Scientist: How does a binder grip a site that mixes a strand's polar backbone, greasy side chains and charges of both signs? The target is a Uma2 family endonuclease from Cyanophyceae, possibly one domain of it.

Its sequence is: MNLAPDFVIEIRSKNDSLAKLKAKMEEYISNGVQLGWLIDSKNQQAFVYRRDGSITQYPATAILSGEDVVPGFNLLLTKLL

The starting 80-residue minibinder is: MKKTKLIEAFPDEDDDGGTYKIEYEDPNGKPLVFIVDKDMDKDTIADLVKQAYGKDAERVEVEKDEDKDKLLIWVEYDDQ

Predicted complex (target, then binder):
Amino acid sequence: MNLAPDFVIEIRSKNDSLAKLKAKMEEYISNGVQLGWLIDSKNQQAFVYRRDGSITQYPATAILSGEDVVPGFNLLLTKLL
Amino acid sequence: MKKTKLIEAFPDEDDDGGTYKIEYEDPNGKPLVFIVDKDMDKDTIADLVKQAYGKDAERVEVEKDEDKDKLLIWVEYDDQ
Repeated sequence: MNLAPDFVIEIRSKNDSLAKLKAKMEEYISNGVQLGWLIDSKNQQAFVYRRDGSITQYPATAILSGEDVVPGFNLLLTKLL
Repeated sequence: MKKTKLIEAFPDEDDDGGTYKIEYEDPNGKPLVFIVDKDMDKDTIADLVKQAYGKDAERVEVEKDEDKDKLLIWVEYDDQ
């Protein structure tokens, strides 16, 4: 990929470590991704990474918003977790 | 005018197996990436893509091609 996408969702597979995926998300942000979601199905949680460097952790009951990056996109985590 | 777009998603090279990487642009040209578990239900994947594609996507269908290790994703959308 020659350009960073605006938005990324990473849904953790059984074989991936959380630490590896967190590092992957930080690299996406440093390359210009505006909003990234890391969905940790193994530990029933999610992390939202934003271009400003903030990281917010959410429980499996949360609704994740696409914010101004993917307007109107709202993900109810219970549909995945 | 209604159109159908085919997206082929392959395993993500950065993972140790177990995921497909879906790369596409929404109708406004916004590049999106969804990295999904290979075991995720195909109807759940279709719903995610449809919801992120927005109101212009009338229908999304997903098929898993396990023999070729890829996803086939058809997006029916209005180009007008």

Colleague: The binder lays its third strand along target residues D6 to I11, with an acidic loop near target K20 and K24 and a helix against target F73 and L75. However believable, the structures and binding effects here are all computed, not measured. Each round is compared with the parent sequence, the best design so far.

Scientist: What does D15S do? Binder D15 forms a salt bridge with target K24 but lies close to target E10 and D16.

Colleague: It ranks higher and enters the parent sequence. The serine only grazes target D16 and K20. Relief from the neighbouring negative charges probably outweighs the lost salt bridge.

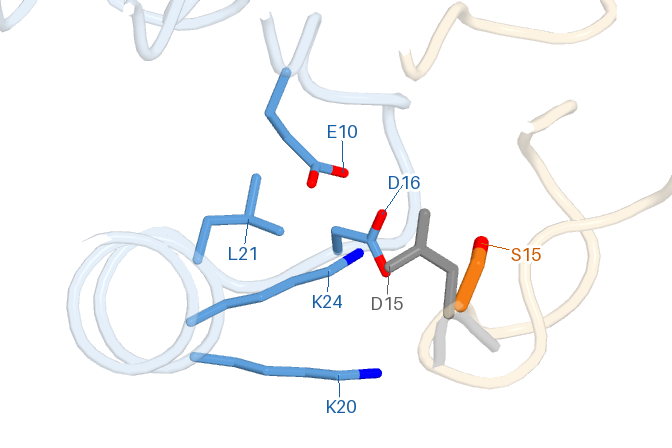
D15S, with the old side chain gray, the new one orange, and target E10, D16, K20 and K24 blue. These views use one predicted model apiece and draw its polar contacts as dashes; only those that persist from model to model count as bonds in the text.

Scientist: And D12S? Binder D12 also pairs with target K24 and sits near target E10.

Colleague: Predicted binding is far weaker, so D12 stays. The serine makes no lasting contact, and binder D14 takes up target K24 while losing its backbone hydrogen bond to target K20. D12 seems to supply a well-placed charge that its neighbour cannot replace.

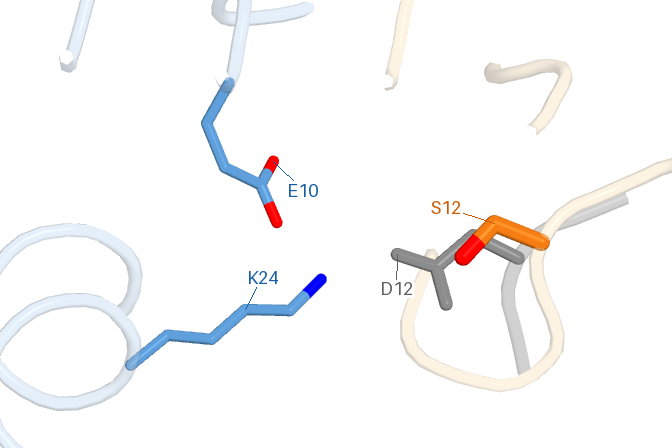
D12S beside target E10 and K24.

Scientist: What about I35F? Binder I35 makes backbone hydrogen bonds with target I9 and I11 and rests against target E10 and Y28.

Colleague: It ranks lower. The phenylalanine keeps those contacts and adds target V8 and K24, but binder V33 loses target V8, and binder F34 loses target F7. The ring may crowd its neighbours.

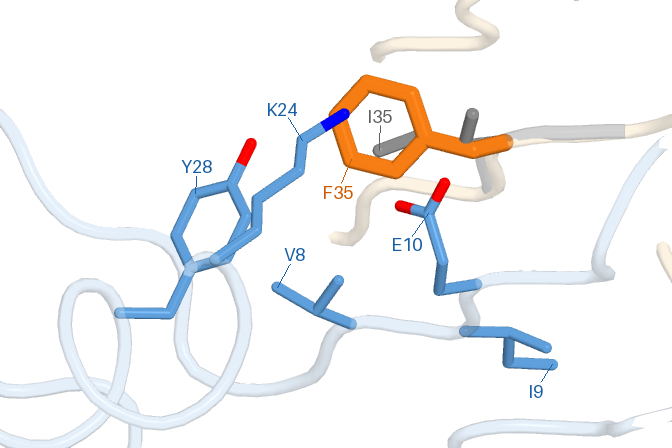
I35F among target V8, I9, E10, K24 and Y28.

Scientist: Suppose K30N, V36I and M40A come together. Binder K30 touches target D6 and hydrogen-bonds to the backbone of target V69, V36 skims target I11, and M40 lies against target I11 and L80.

Colleague: That ranks far worse. No reliable bound arrangement emerges, so contacts cannot explain the result, and no single substitution can be blamed.

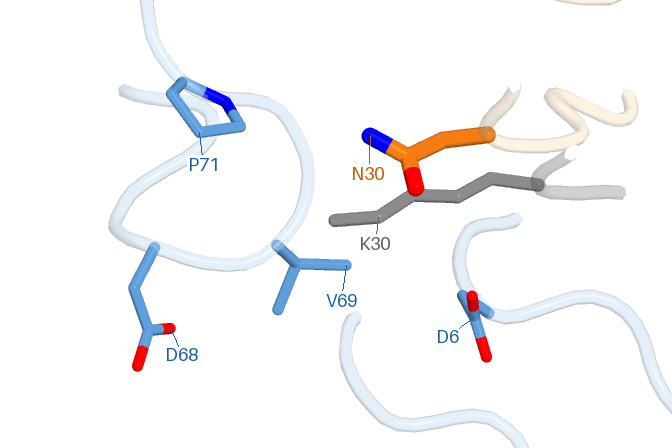
K30N with target D6, D68, V69 and P71.

Scientist: In the binder's helix, A52 meets target F73. How does A52V fare?

Colleague: It is predicted to destabilize the complex. Valine still meets target F73, while binder D14 loses its backbone bond to target K20. Space may be tight for a branched side chain, and valine generally suits helices less than alanine does.

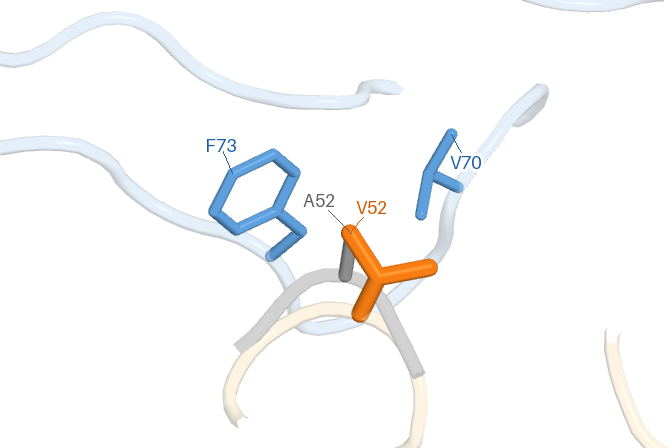
A52V near target V70 and F73.

Scientist: What of S15K, F34L and V36I? Binder S15 grazes target D16 and K20, F34 contacts target F7, I9 and F73, and V36 skims target I11.

Colleague: The trio is predicted to bind far more weakly. K15 forms salt bridges with target E10 and D16 but approaches positive target K24. L34 keeps only target I9, and I36 settles against target I11. Repulsion or lost hydrophobic contact could outweigh the gains, though the round doesn't separate them.

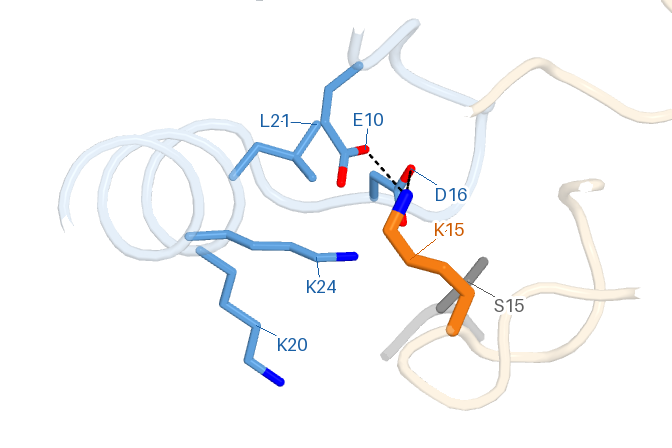
S15K among target E10, D16, K20 and K24.

Scientist: Binder L32 leans on target F7. What happens with L32V?

Colleague: It ranks worse. Valine hardly reaches target F7, suggesting that leucine's extra length matters.

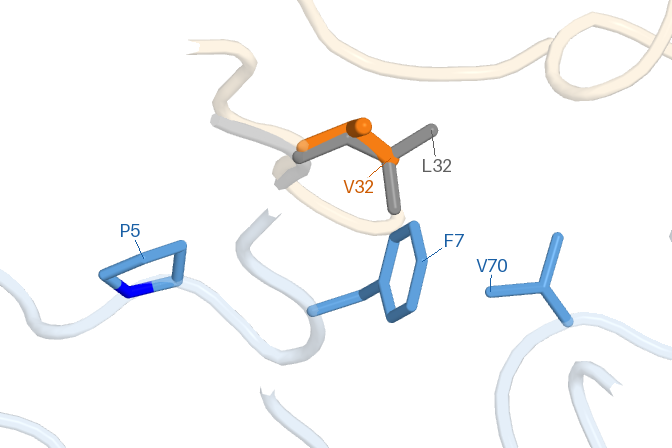
L32V with target P5, F7 and V70.

Scientist: And K30N, L32I and M40A together? The old residues touch target D6 and V69, target F7, and target I11 and L80, respectively.

Colleague: Predicted binding is much weaker. The binder shifts, with N30 just brushing target V70, I32 still on target F7, and A40 without a steady partner. New helix contacts with target I11, L75 and L80 apparently don't compensate. Both rounds containing K30N and M40A fare badly, but neither isolates one.

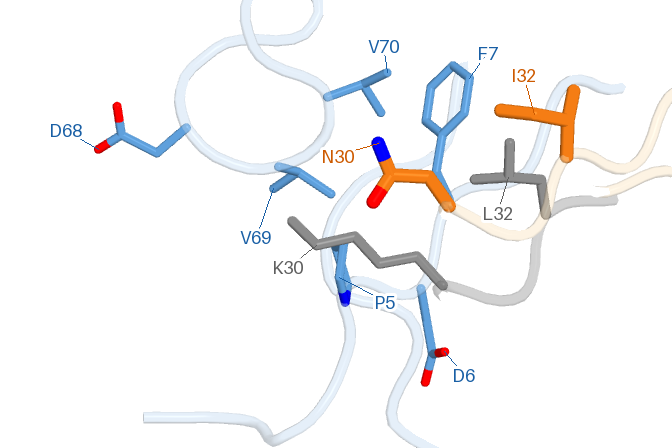
K30N and L32I near target D6, F7, V69 and V70.

Scientist: What does L32I do alone, replacing that leucine against target F7?

Colleague: It ranks lower, so L32 stays. Isoleucine still touches target F7, so the contacts don't explain the loss. Both valine and isoleucine branch next to the backbone, a shape that may fit less well here.

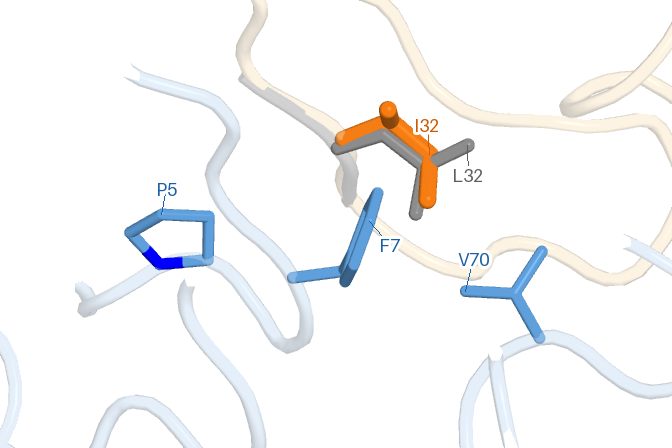
L32I with target P5, F7 and V70.

Scientist: How about M40F, where the binder's loop methionine meets target I11 and L80?

Colleague: It is predicted to destabilize the complex greatly. The ring keeps both partners and binder V36 gains contact with target I11, but binder F34 loses target F7. Flexible methionine may fit where a rigid ring disturbs the strand.

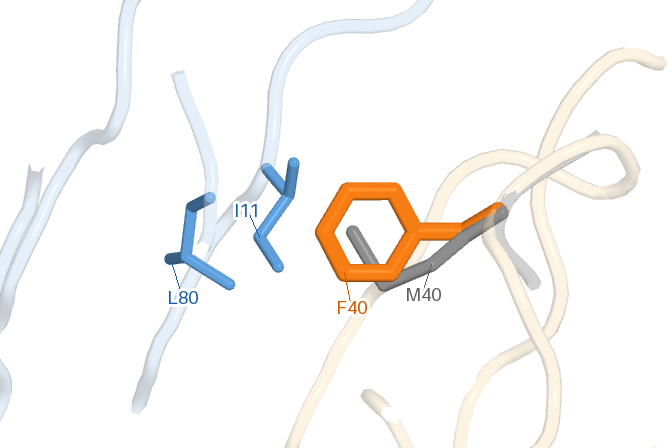
M40F beside target I11 and L80.

Scientist: Binder P31 touches target P5 and D6, with a backbone hydrogen bond to the latter. What does P31R bring?

Colleague: The design is predicted to bind more tightly, and R31 joins the parent sequence. It touches target L3 and P5, and its backbone pairs with both target D6 and F7. Binder L32 gains target V70, although K30 loses its bond to target V69 and F34 loses target F73. Proline is constrained and lacks a backbone NH, so replacing it plausibly improves strand pairing.

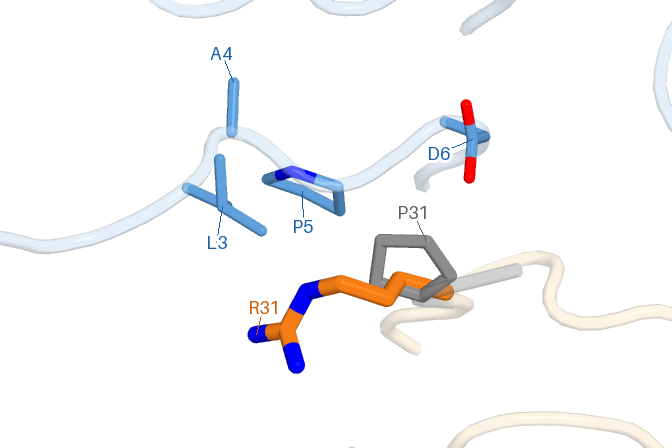
P31R alongside target L3, A4, P5 and D6.

Scientist: Consider K30I, F34I and I35V. Binder K30 now touches target D6, F34 touches target F7 and I9, and I35 touches target E10 while pairing with target I9 and I11.

Colleague: The combination ranks better, and all three are carried forward. I30 contacts target D6 and V70, I34 keeps target I9, and V35 preserves its predecessor's contacts. Binder R31 gains a salt bridge with target D6, and D37 bonds to the backbone of target K14, while L32 loses target V70. These beta-branched residues favor strands and may steady the pairing, but none earns individual credit.

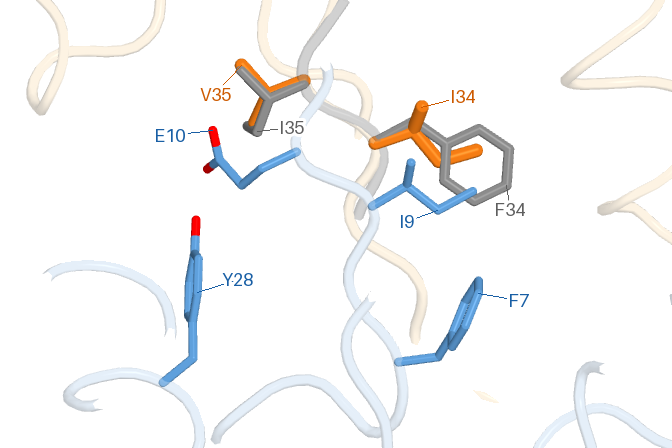
I35V and F34I with target F7, I9, E10 and Y28.

Scientist: What about G18E? That binder loop glycine lightly brushes target S13 and N15.

Colleague: The ranking is about the same, and G18 stays. Glutamate makes equally faint contact. Binder D14 gains a salt bridge with target K24 as binder D16 loses one with target K20, perhaps an even trade.

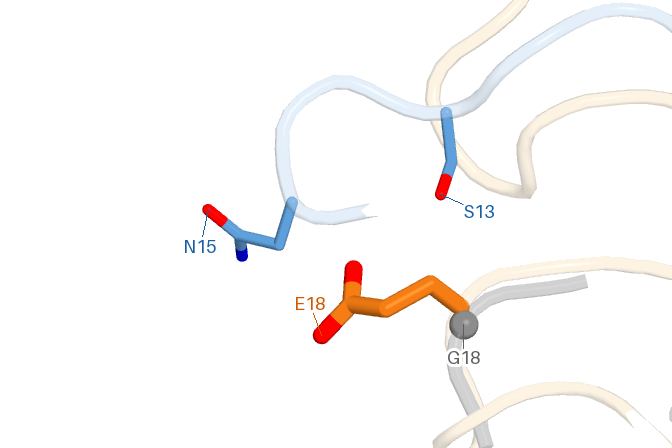
G18E near target S13 and N15.

Scientist: And D16H? Binder D16 pairs with target K20 but lies near the target's own D16.

Colleague: Predicted binding is essentially unchanged, and the parent sequence stands. Histidine finds no regular partner. Losing an attraction and a repulsion together may cancel out.

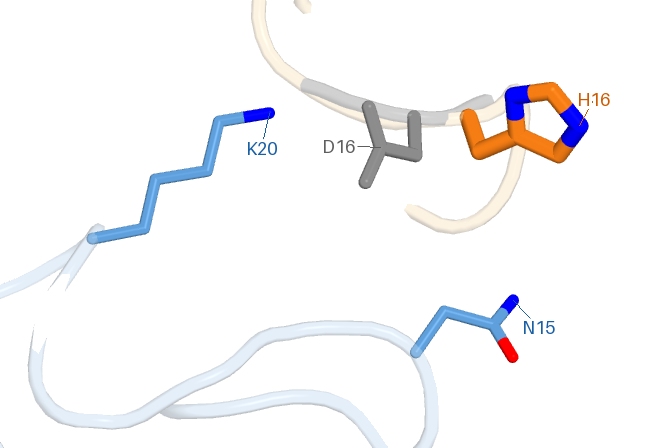
D16H near target N15 and K20.

Scientist: What follows from R31F? Binder R31 touches target L3, bonds to the backbone of target A4, forms a salt bridge with target D6, and pairs its backbone with target D6 and F7.

Colleague: It ranks about level and isn't adopted. Phenylalanine rests on target P5 and keeps the backbone pairing, so the salt bridge looks dispensable.

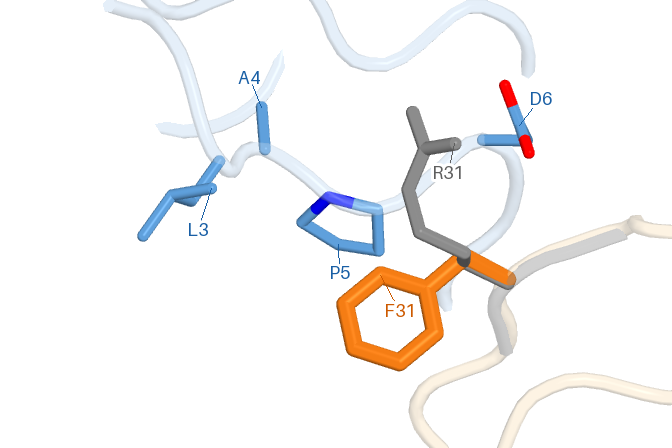
R31F alongside target L3, A4, P5 and D6.

Scientist: How does R31K compare, replacing the same arginine at target L3, A4, D6 and F7?

Colleague: Predicted binding hardly moves, so R31 remains. Lysine touches target P5 and retains the backbone bonds and the salt bridge with target D6. Arginine's particular head group appears unnecessary.

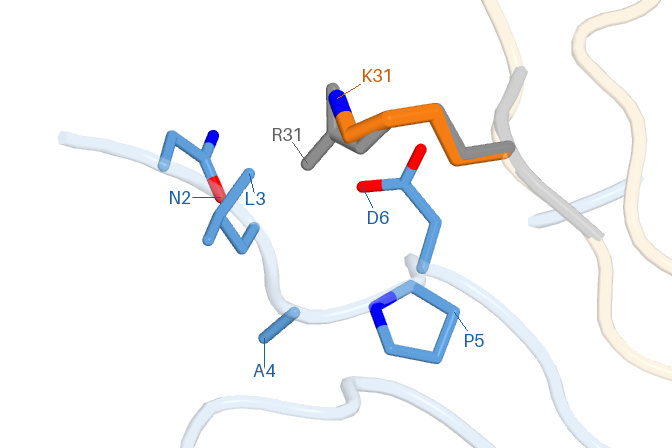
R31K alongside target L3, A4, P5 and D6.

Scientist: Take D12A, V35E and L48P. Binder D12 bridges to target K24, V35 lies against target E10 while pairing with target I9 and I11, and helical L48 meets target L75.

Colleague: This ranks far lower. A12 has no steady contact, and P48 still meets target L75. E35 keeps the pairing and forms salt bridges with target R12 and K24, but sits beside negative target E10. That repulsion, the loss of D12 and a proline within a helix are all plausible causes.

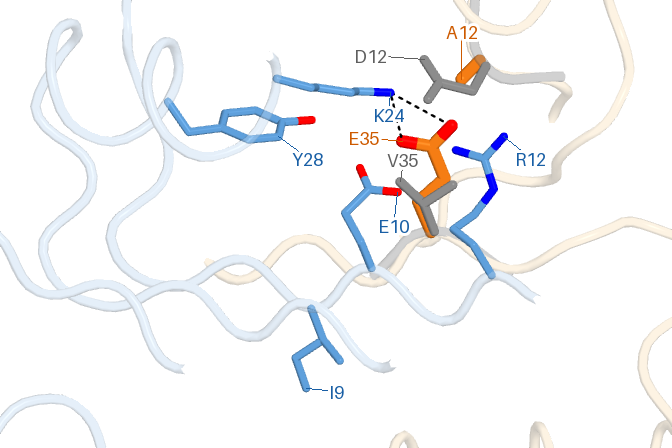
V35E and D12A among target E10, R12, K24 and Y28.

Scientist: What about G29R, R31Y and V35E? Binder G29 skims target D6, R31 engages target L3, A4, D6 and F7, and V35 runs along target I9 to I11.

Colleague: The design is predicted to bind much more weakly. R29 only skims target D6, and Y31 touches target L3 and P5 with its backbone pairing intact. E35 again bridges to target K24 beside target E10. Shared by two poor rounds, V35E is a suspect, although neither isolates it.

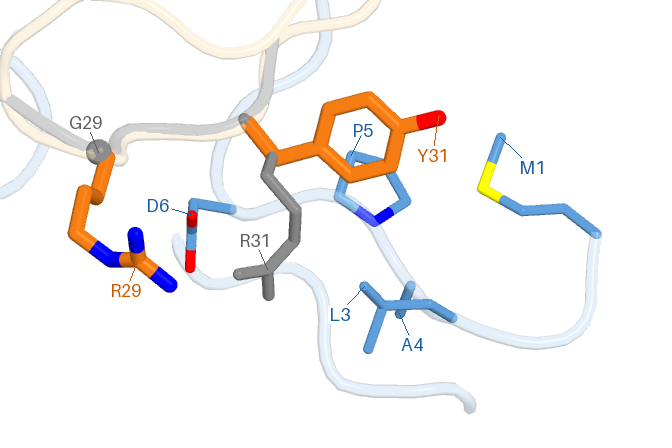
R31Y and G29R near target L3, A4, P5 and D6.

Scientist: And R31E, reversing the charge of the arginine that bridges to target D6?

Colleague: It ranks about the same, leaving the parent sequence in place. Glutamate loses the bridge, touches target P5 and keeps the backbone bonds with target D6 and F7. This supports the inference that the backbone matters more here than the charge.

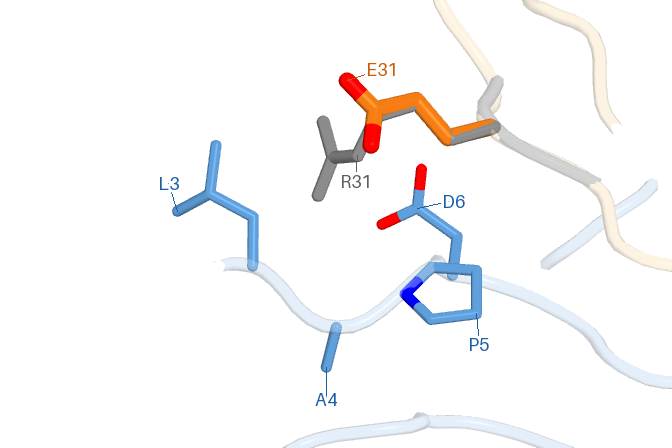
R31E alongside target L3, A4, P5 and D6.

Scientist: Which design is best overall?

Colleague: The one carrying D15S, K30I, P31R, F34I and I35V. It ranks far higher than the start, and its interface is predicted with confidence.

Its sequence is: MKKTKLIEAFPDEDSDGGTYKIEYEDPNGIRLVIVVDKDMDKDTIADLVKQAYGKDAERVEVEKDEDKDKLLIWVEYDDQ

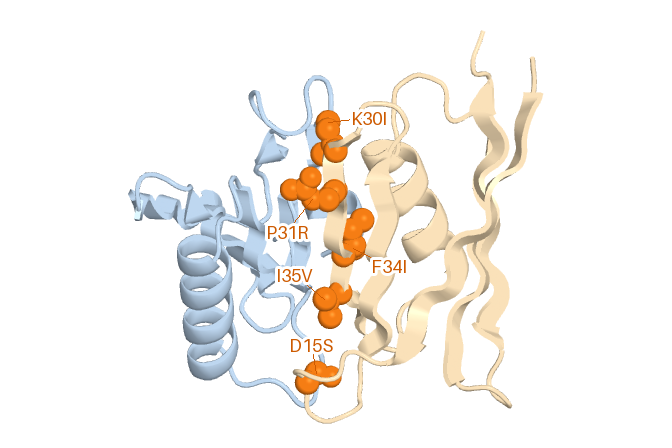
The final complex, with the target pale blue, the binder pale orange and side chains changed from the start as orange spheres.

Scientist: So what does this target want from a binder?

Colleague: The predictions favor a strand whose positions 31, 33 and 35 pair with the backbone of target D6 to I11. Binder position 31 accepts arginine, lysine, phenylalanine or glutamate about equally. Around it, they favor L32 against target F7, and I30, I34 and V35 as a set. Flexible M40 suits target I11 and small A52 suits target F73, while L48 covers target L75. In the binder's loop, they favor aspartate at 12 for target K24 and neutral serine at 15, with some freedom at 16 and 18.

They disfavor proline at 31, beta-branched residues at 32, phenylalanine at 35 or 40, valine at 52 and loss of the charge at 12. Glutamate at 35, alanine at 40 and proline at 48 also look risky, though that evidence comes only from combined substitutions.